# Designing a minibinder for 3-hydroxyacyl-CoA dehydrogenase

Target, 3-hydroxyacyl-CoA dehydrogenase: MAFVTRQFVRSMSSSSSAEASAKKILVKHVTVIGGGLMGAGIAQLVEVIKTPMTSQKTFESLLDFSRALGKHPVACKDTPGFIVNRLLVPYLMEAVRLCERGEASKEDIDTAMKLGAGYPMGPFELLDYVGLDTTKFILHGWHEMDSKNPLFQPCPSLNKLVAEKNFGKKSGEGFYKYK

Starting binder: DLIEHIVLIPDRERANDLVIQLRLYAEPNPETVEEAVRMAERIVEYMAKQGYRLEEAEMVLEPNSITVILTLRKV

Here is the predicted structure of the unmutated complex.
């Protein structure tokens, strides 16, 4: 079932005396709605973005806010994917490219990263967990921003699986099969 | 979402205006949207103590994220 952003603005308004303020509220919706739940866990990490468009004081206030919530803030400039996604997506794509070249099997790559680098999941397991369609969507957006960046180039085997509707665990099959 | 986490982006600041994007990297669903709304409410409350009023809010859903765009005005 597609998720609907139906009432965020109205929800904010109904929790306060905001009807006068509601005249100024503009709702804009431009996204694709996916289904599924990764779990209800509260994220511990907050990436706080420092941009040239805002003051140091505002940036520091958001760090303080993050700490007041019991989170662990880290700072990053405004760059595609910031820290976590910017490092993980290219890493995952390099794992796919290594396998595409025939240099190692997906199973051995997953084992090597789990045992050799201490990752909780190997890269193919993580791709199937996140969703191949989700990962392709992210990579495509970065490719359109910087089409000559070798880290953002499309991966044929990923595209093939997505075209076959093999999106990973949520669809029953991705790089691996699931029951 | 590869690893669930929150990103705060003070996107634009002018003399009396500040835009903050709250992005929750998680698949959009009723529970994660509610978490994003709750976090947005916490930001608005925090910024009110700093002299800001919420002027506009917008939510954008993508396969890997929920982004709440908060436009604040200094009062």
């Amino acid at each position: 079932m597609a998720f609907v952003t139906r009432q965020f603005v109205r929800s904010m308004s109904s929790s306060s005396s905001a009807e006068a303020s509601a005249k100024k509220i503009l709702v804009k919706h431009v996204t694709v709605i996916g289904g599924g739940l990764m779990g209800a866990g509260i994220a511990q990490l907050v990436e706080v973005i420092k941009t040239p468009m805002t003051s140091q004081k505002t940036f520091e206030s958001l760090l303080d806010f993050s700490r007041a919530l019991g989170k662990h803030p880290v700072a990053c400039k405004d760059t595609p994917g910031f820290i976590v996604n910017r490092l993980l997506v290219p890493y995952l794509m390099e794992a796919v490219r290594l396998c595409e070249r025939g240099e190692a099997s997906k199973e051995d790559i997953d084992t090597a990263m789990k045992l050799g680098a201490g990752y909780p999941m190997g890269p193919f397991e993580l791709l199937d967990y996140v969703g191949l369609d989700t990962t392709k969507f992210i990579l495509h957006g970065w490719h359109e921003m910087d089409s000559k960046n070798p880290l953002f180039q499309p991966c044929p085997s990923l595209n093939k699986l997505v075209a076959e509707k093999n999106f990973g665990k949520k669809s029953g099959e991705g790089f691996y099969k699931y029951k | 979402d590869l690893i669930e986490h929150i990103v705060l982006i003070p996107d634009r600041e002018r003399a009396n205006d500040l835009v903050i994007q709250l992005r929750l990297y998680a698949e959009p669903n009723p529970e994660t949207v509610e978490e994003a709304v709750r976090m947005a409410e916490r930001i608005v409350e925090y910024m009110a103590k700093q002299g800001y009023r919420l002027e506009e809010a917008e939510m954008v859903l993508e396969p890997n994220s929920i982004t709440v765009i908060l436009t604040l005005r200094k009062v």

All structures and binding outcomes here are computational predictions, and none has been measured.

## The binder's first strand

If V7K+P10H+E58I is made in the starting binder, our current lead, it is predicted to bind much worse. In the lead, V7 lies against target E47, I49 and F82, P10 meets target I49, T51, T54 and L62, and E58 touches target K28. The variant has no reliable docked structure. Polar side chains may suit the largely nonpolar surroundings of 7 and 10 poorly, but the mutations are not tested separately.

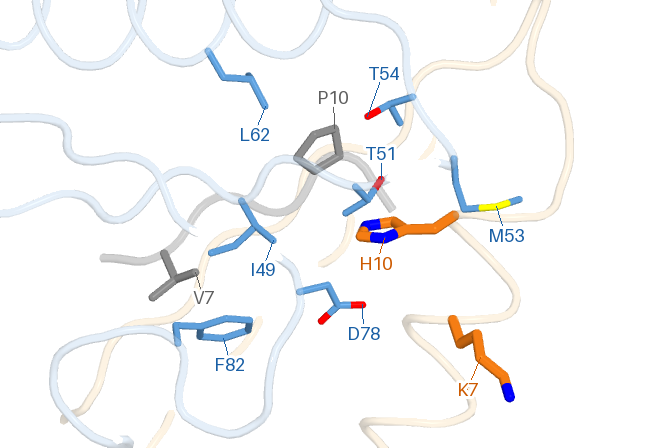
V7K and P10H laid onto the earlier pose near target I49, T54, L62 and F82, with old side chains gray, new ones orange and target residues blue. Only one of the repeated predictions is pictured each time, with dashes for its possible hydrogen bonds; the description keeps to bonds found in a majority of the models.

The E4I+R12K+L70E variant is expected to bind far less strongly. Binder E4 rests on target M38, R12 grazes target M53 and T54, and L70 makes no lasting contact. No dependable pose emerges, and these sparse contacts do not explain why. A charge replacing leucine at 70 might disturb the binder's own fold.

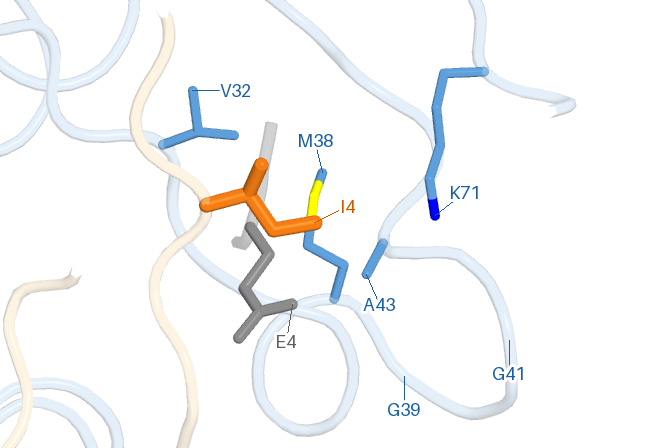
E4I with target M38, G39, A43 and K71.

L2E+V7Q+E41K sharply weakens predicted binding. Binder L2 has no steady partner and E41 touches target M12, while V7 covers target I49 and F82. The variant cannot be placed with confidence. A polar residue at 7 again accompanies a large loss, which suggests, without proving, that this position needs a hydrophobic side chain.

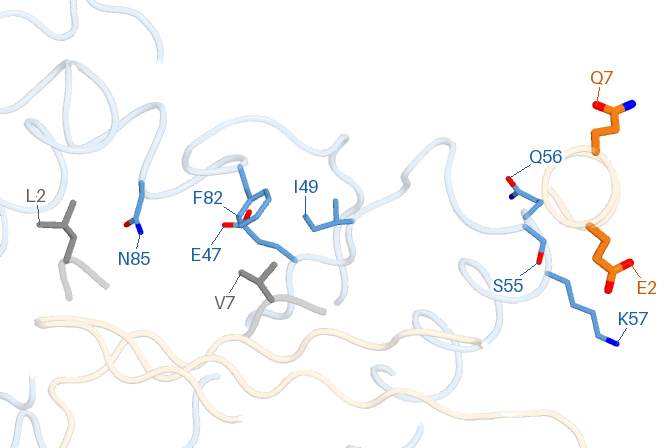
L2E and V7Q laid onto the earlier pose, with target E47, I49, K57 and F82.

## The loop at 64 and the other strands

If N64M is made, the binder is expected to bind about equally well. Binder N64 touches target T134 and I138, whereas methionine keeps only T134. The pose shifts, separating binder E4 from target M38 and binder M39 from target L69. Those contacts appear dispensable, and the starting design remains the lead.

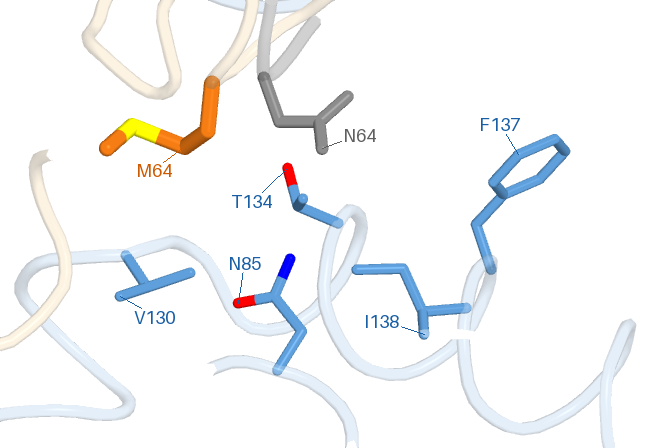
N64M with target V130, T134, F137 and I138.

The L18G+P30E+E58V variant is predicted to bind much less strongly. Binder L18 sits against target T58 and E58 against target K28, while P30 has no regular contact. The new complex is too uncertain to interpret. Glycine removes the side chain at 18 and generally destabilizes strands, so both packing and folding could suffer.

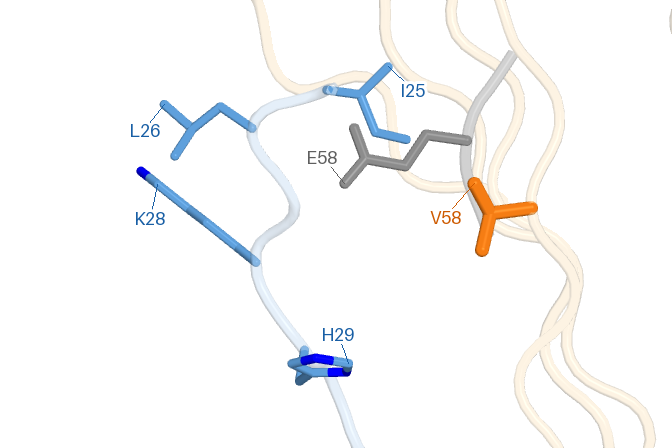
E58V with target I25, L26, K28 and H29.

R12E greatly weakens predicted binding, leaving no trustworthy pose. Binder R12 only brushes target M53 and T54, so its contacts do not account for the loss. The charge reversal is costly in this design, for reasons that remain unclear.

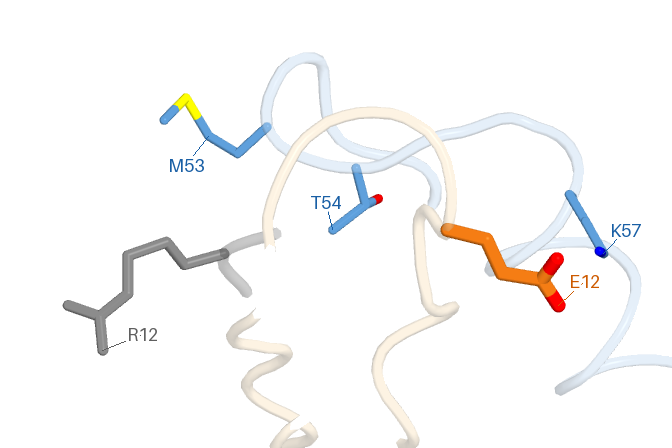
R12E laid onto the earlier pose, with target M53, T54 and K57.

## Side chains along the strand pairing

If H5S+Y25L+P30A+E62M is made, the binder is predicted to bind far worse. Binder H5 lies against target L45, E47 and V84 and hydrogen bonds to E47. Binder Y25 skims target F82 and N85, E62 skims target V32 and F137, and P30 stays clear. The variant finds no convincing pose. Serine may be too short to replace histidine, although any of these mutations could contribute.

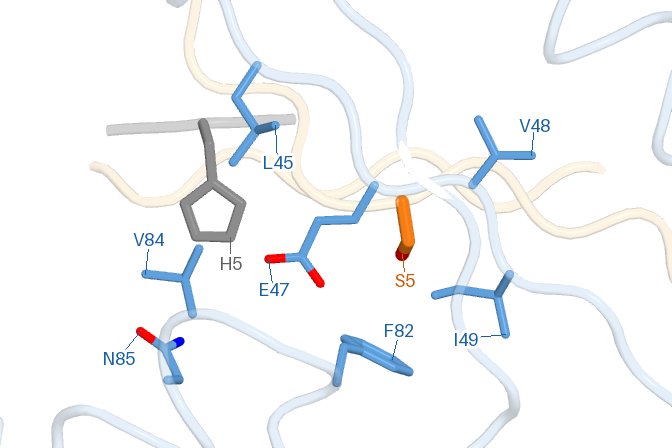
H5S laid onto the earlier pose, with target L45, E47 and V84.

The I9Y variant is expected to bind about as strongly as the lead. Binder I9 touches target I49 and F82. Tyrosine keeps I49, reaches target T51 and hydrogen bonds to target D78, but gives up F82. As the pose shifts, binder K74 nears the like-charged target K57 and binder E4 leaves target M38. Gains and losses may cancel, and the mutation is not kept.

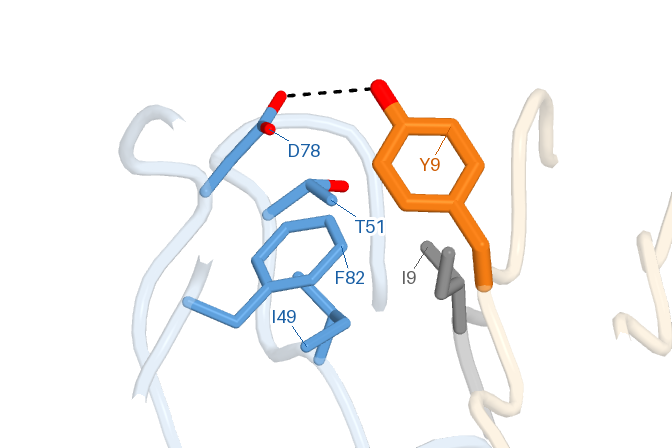
I9Y with target I49, T51, D78 and F82.

H5T+N29T+M59L weakens predicted binding. In a shifted pose, threonine at 5 retains target V84 but loses L45 and E47, including the hydrogen bond. Binder position 29 remains out of contact, and 59 still touches target F8. The shorter side chain at 5 is the likeliest cause, since the contacts change there. The starting design is still the lead.

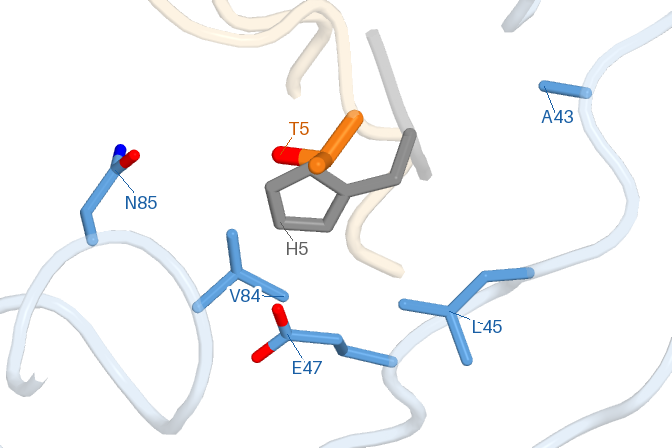
H5T with target L45, E47 and V84.

## The binder's amino terminus and helix

If I3F+E27R+E34R+E56R is made, the binder is predicted to bind better. Phenylalanine at 3 reaches target L88, where isoleucine had no stable contact. Binder position 27 trades a salt bridge with target K170 for contact with target Y129 and a hydrogen bond to its backbone. Binder R34 newly grazes target I33 and G34, while position 56 loses its faint contact with target K24 and L26.

The pose moves, bringing binder D1 into a hydrogen bond with target Y129. Binder E4 leaves target M38, and E13 loses its backbone bond to target M53. New anchoring around target L88 and Y129 may outweigh these losses, though the charge also changes substantially. All four mutations enter the current lead.

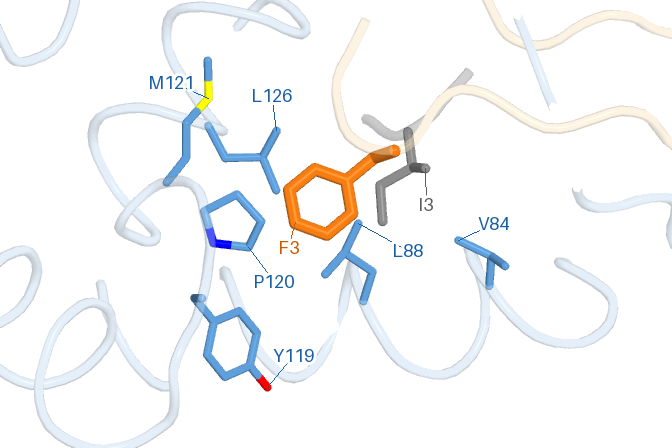
I3F with target L88, P120, M121 and L126.

The D11L+E31R+I43L variant is expected to bind much more strongly. Binder R31 settles against target I42, which glutamate scarcely reached, and arginine's long aliphatic stem may suit that nonpolar neighbor. Leucine at 43 preserves contact with target F65, while position 11 loses a slight touch on target M53.

In the adjusted pose, binder I6 gains target K71, while hydrogen bonds from binder H5 to target E47 and from binder Y46 to the target S61 backbone disappear. These modest changes do not fully explain so large a gain. The three mutations are carried forward together.

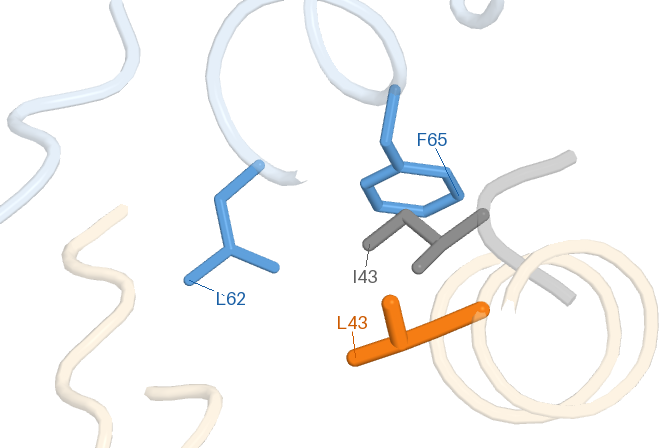
I43L with target L62 and F65.

P10F+E45H+E55H+N64Q severely weakens predicted binding. Phenylalanine at 10 keeps target T54 and L62 and adds T58. Glutamine at 64 keeps a hydrogen bond to the target V130 backbone but loses the one to target T134. Binder positions 45 and 55 remain away from the target.

The binder shifts, with F3 meeting target G34 and A57 and M59 meeting target F8, but H5 loses target L45, E47 and V84. Perhaps the bulky ring at 10 displaces the strand, so that a local gain costs contacts farther along it.

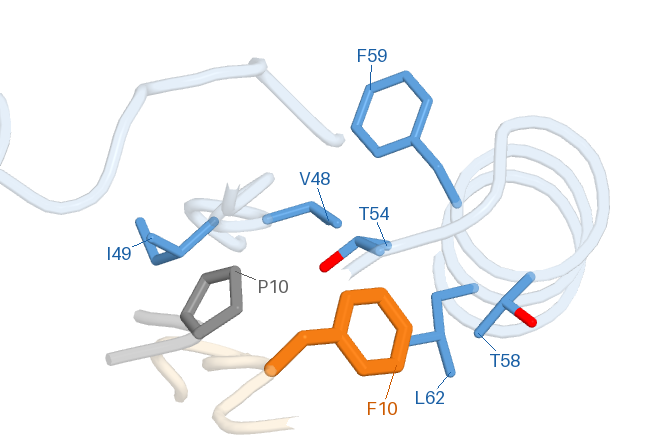
P10F with target I49, T54, T58 and L62.

If E35L is made, the binder is expected to bind about as well as before. Both side chains touch target I42. The shifted pose brings binder R38 to target M38 and N64 to target I138, but binder I6 loses target A43 and K71, and N64 loses its hydrogen bond to target T134. Extra hydrophobicity brings no apparent net benefit, so E35 stays.

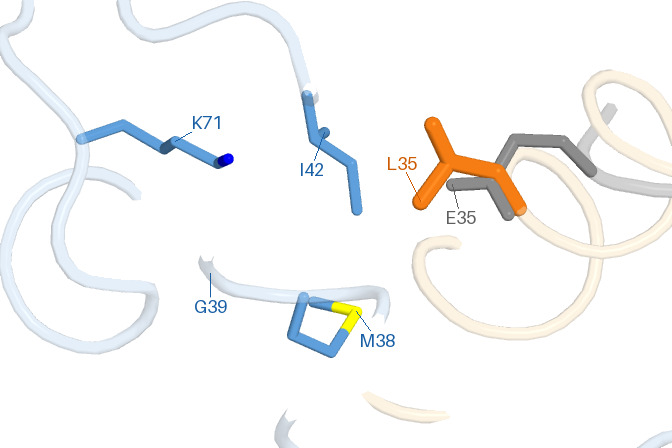
E35L with target M38, G39, I42 and K71.

## The strand pairing and its flanks

The I9Y variant of the current lead is predicted to bind more strongly. Tyrosine again adds target T51 and a hydrogen bond to target D78, but now retains both I49 and F82. Binder P10 also gains target I49 as the pose adjusts. Keeping F82 may explain why a mutation that was neutral in the starting design helps here. It joins the lead.

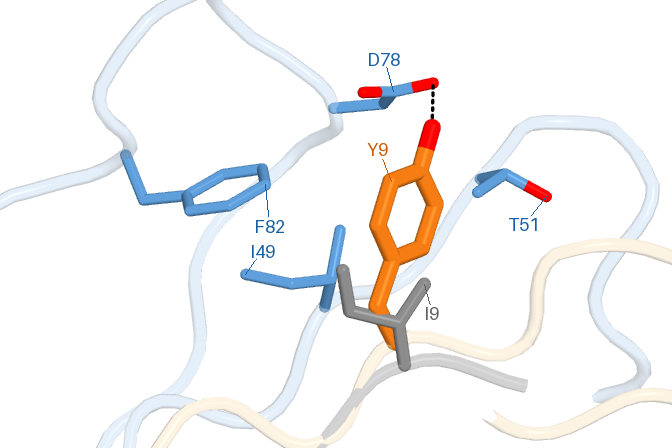
I9Y with target I49, T51, D78 and F82.

R12E+R38W+N64M has little effect on predicted binding. Tryptophan at 38 reaches target M38, G39 and L69, where arginine had no steady contact. Methionine at 64 exchanges hydrogen bonds with target V130 and T134 for packing against Y129 and V130, and the shift brings binder V60 to target F8. New packing may offset lost hydrogen bonds. Position 12 is out of contact before and after, and glutamate is tolerated in this combination, so its earlier penalty appears to depend on context. The lead is unchanged.

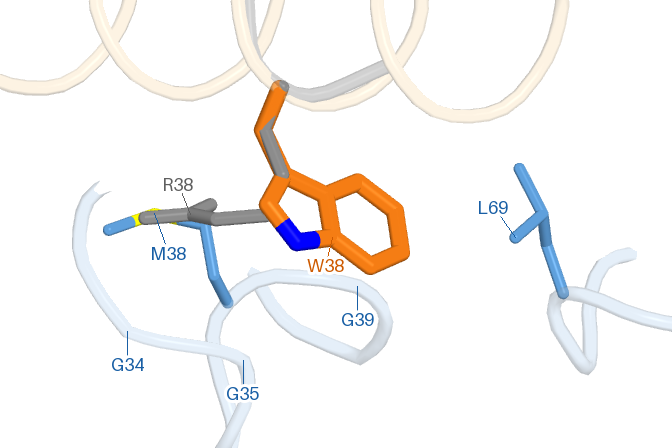
R38W with target M38, G39 and L69, the old binder laid onto the new pose.

If I6E is made, the binder is predicted to bind much worse. Binder I6 touches target A43, V46 and K71, and its backbone pairs with target L45 and E47. Glutamate keeps the pairing and forms a salt bridge with K71, but loses A43. In the shifted pose, binder E35 loses its own bridge to K71 and P10 leaves target I49, although binder M39 gains target F65. The salt bridge thus merely changes hands, probably at the price of burying a charge beside nonpolar target V46.

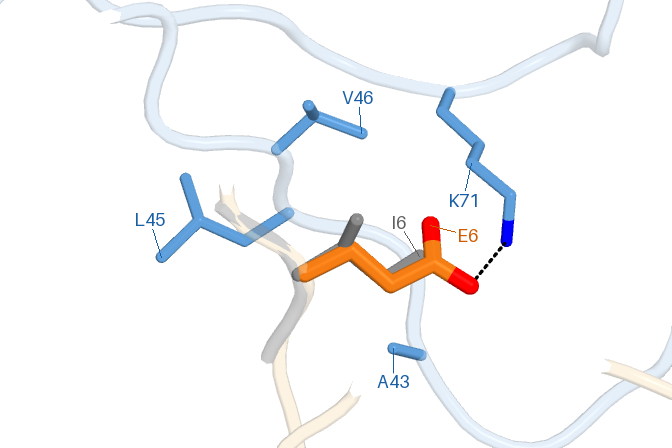
I6E with target A43, L45, V46 and K71, the old binder laid onto the new pose.

The I6F+Y9W+E13L+L54V variant is expected to bind far less strongly, and no credible pose is found. Larger rings may crowd the site of binder I6 at target A43 and V46, and that of Y9 at target I49 and F82. Tryptophan also lacks the hydroxyl that can bond to target D78, and leucine cannot reproduce binder E13's side-chain hydrogen bonds to target S55 and T58. Binder L54 has no steady contact. The individual costs cannot be separated.

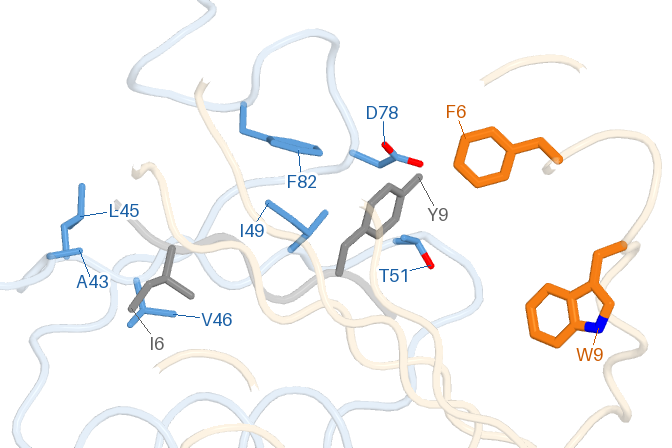
I6F and Y9W laid onto the earlier pose, with target A43, V46, I49, D78 and F82.

## What the target wants from a binder

The best design carries I3F+I9Y+D11L+E27R+E31R+E34R+I43L+E56R. It is predicted to bind far better than the start, with a confidently modelled interface.

Final binder: DLFEHIVLYPLRERANDLVIQLRLYARPNPRTVREAVRMAERLVEYMAKQGYRLERAEMVLEPNSITVILTLRKV

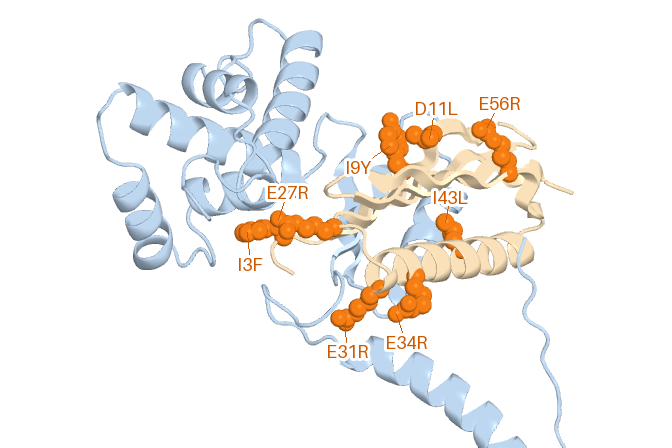
The final complex, with the target pale blue, the binder pale orange and side chains that differ from the start as orange spheres.

The predictions favor a binder strand whose residues 6 and 8 pair through their backbones with target L45, E47 and I49. Aliphatic side chains at binder 6, 7 and 8 cover target V46, I49, L62, F65 and F82. Histidine at 5 spans target L45, E47 and V84, and compact proline at 10 fits against target T54 and L62. Tyrosine at 9 is favored when it can reach target D78 while keeping F82, and glutamate at 13 supplies hydrogen bonds to target S55 and T58.

Around this strand, the favored design places an aromatic residue at binder 3 against target L88, P120 and L126, and arginines at 27 and 31 against target Y129 and I42. Binder M39, R42, L43 and Y46 cover the target helix around F65 and L69. The substitutions in these regions arrived in groups, so their separate worth is unknown. Binder positions 35 and 64 accept either polar or nonpolar side chains among those tried.

The clearest thing to avoid is a negative charge at binder 6. Less certainly, the predictions disfavor polar residues at 7, short ones at 5, bulky rings at 6 and 10, and loss of the hydrogen bonding at 13. They favor new contacts that leave the packing along the paired strand intact.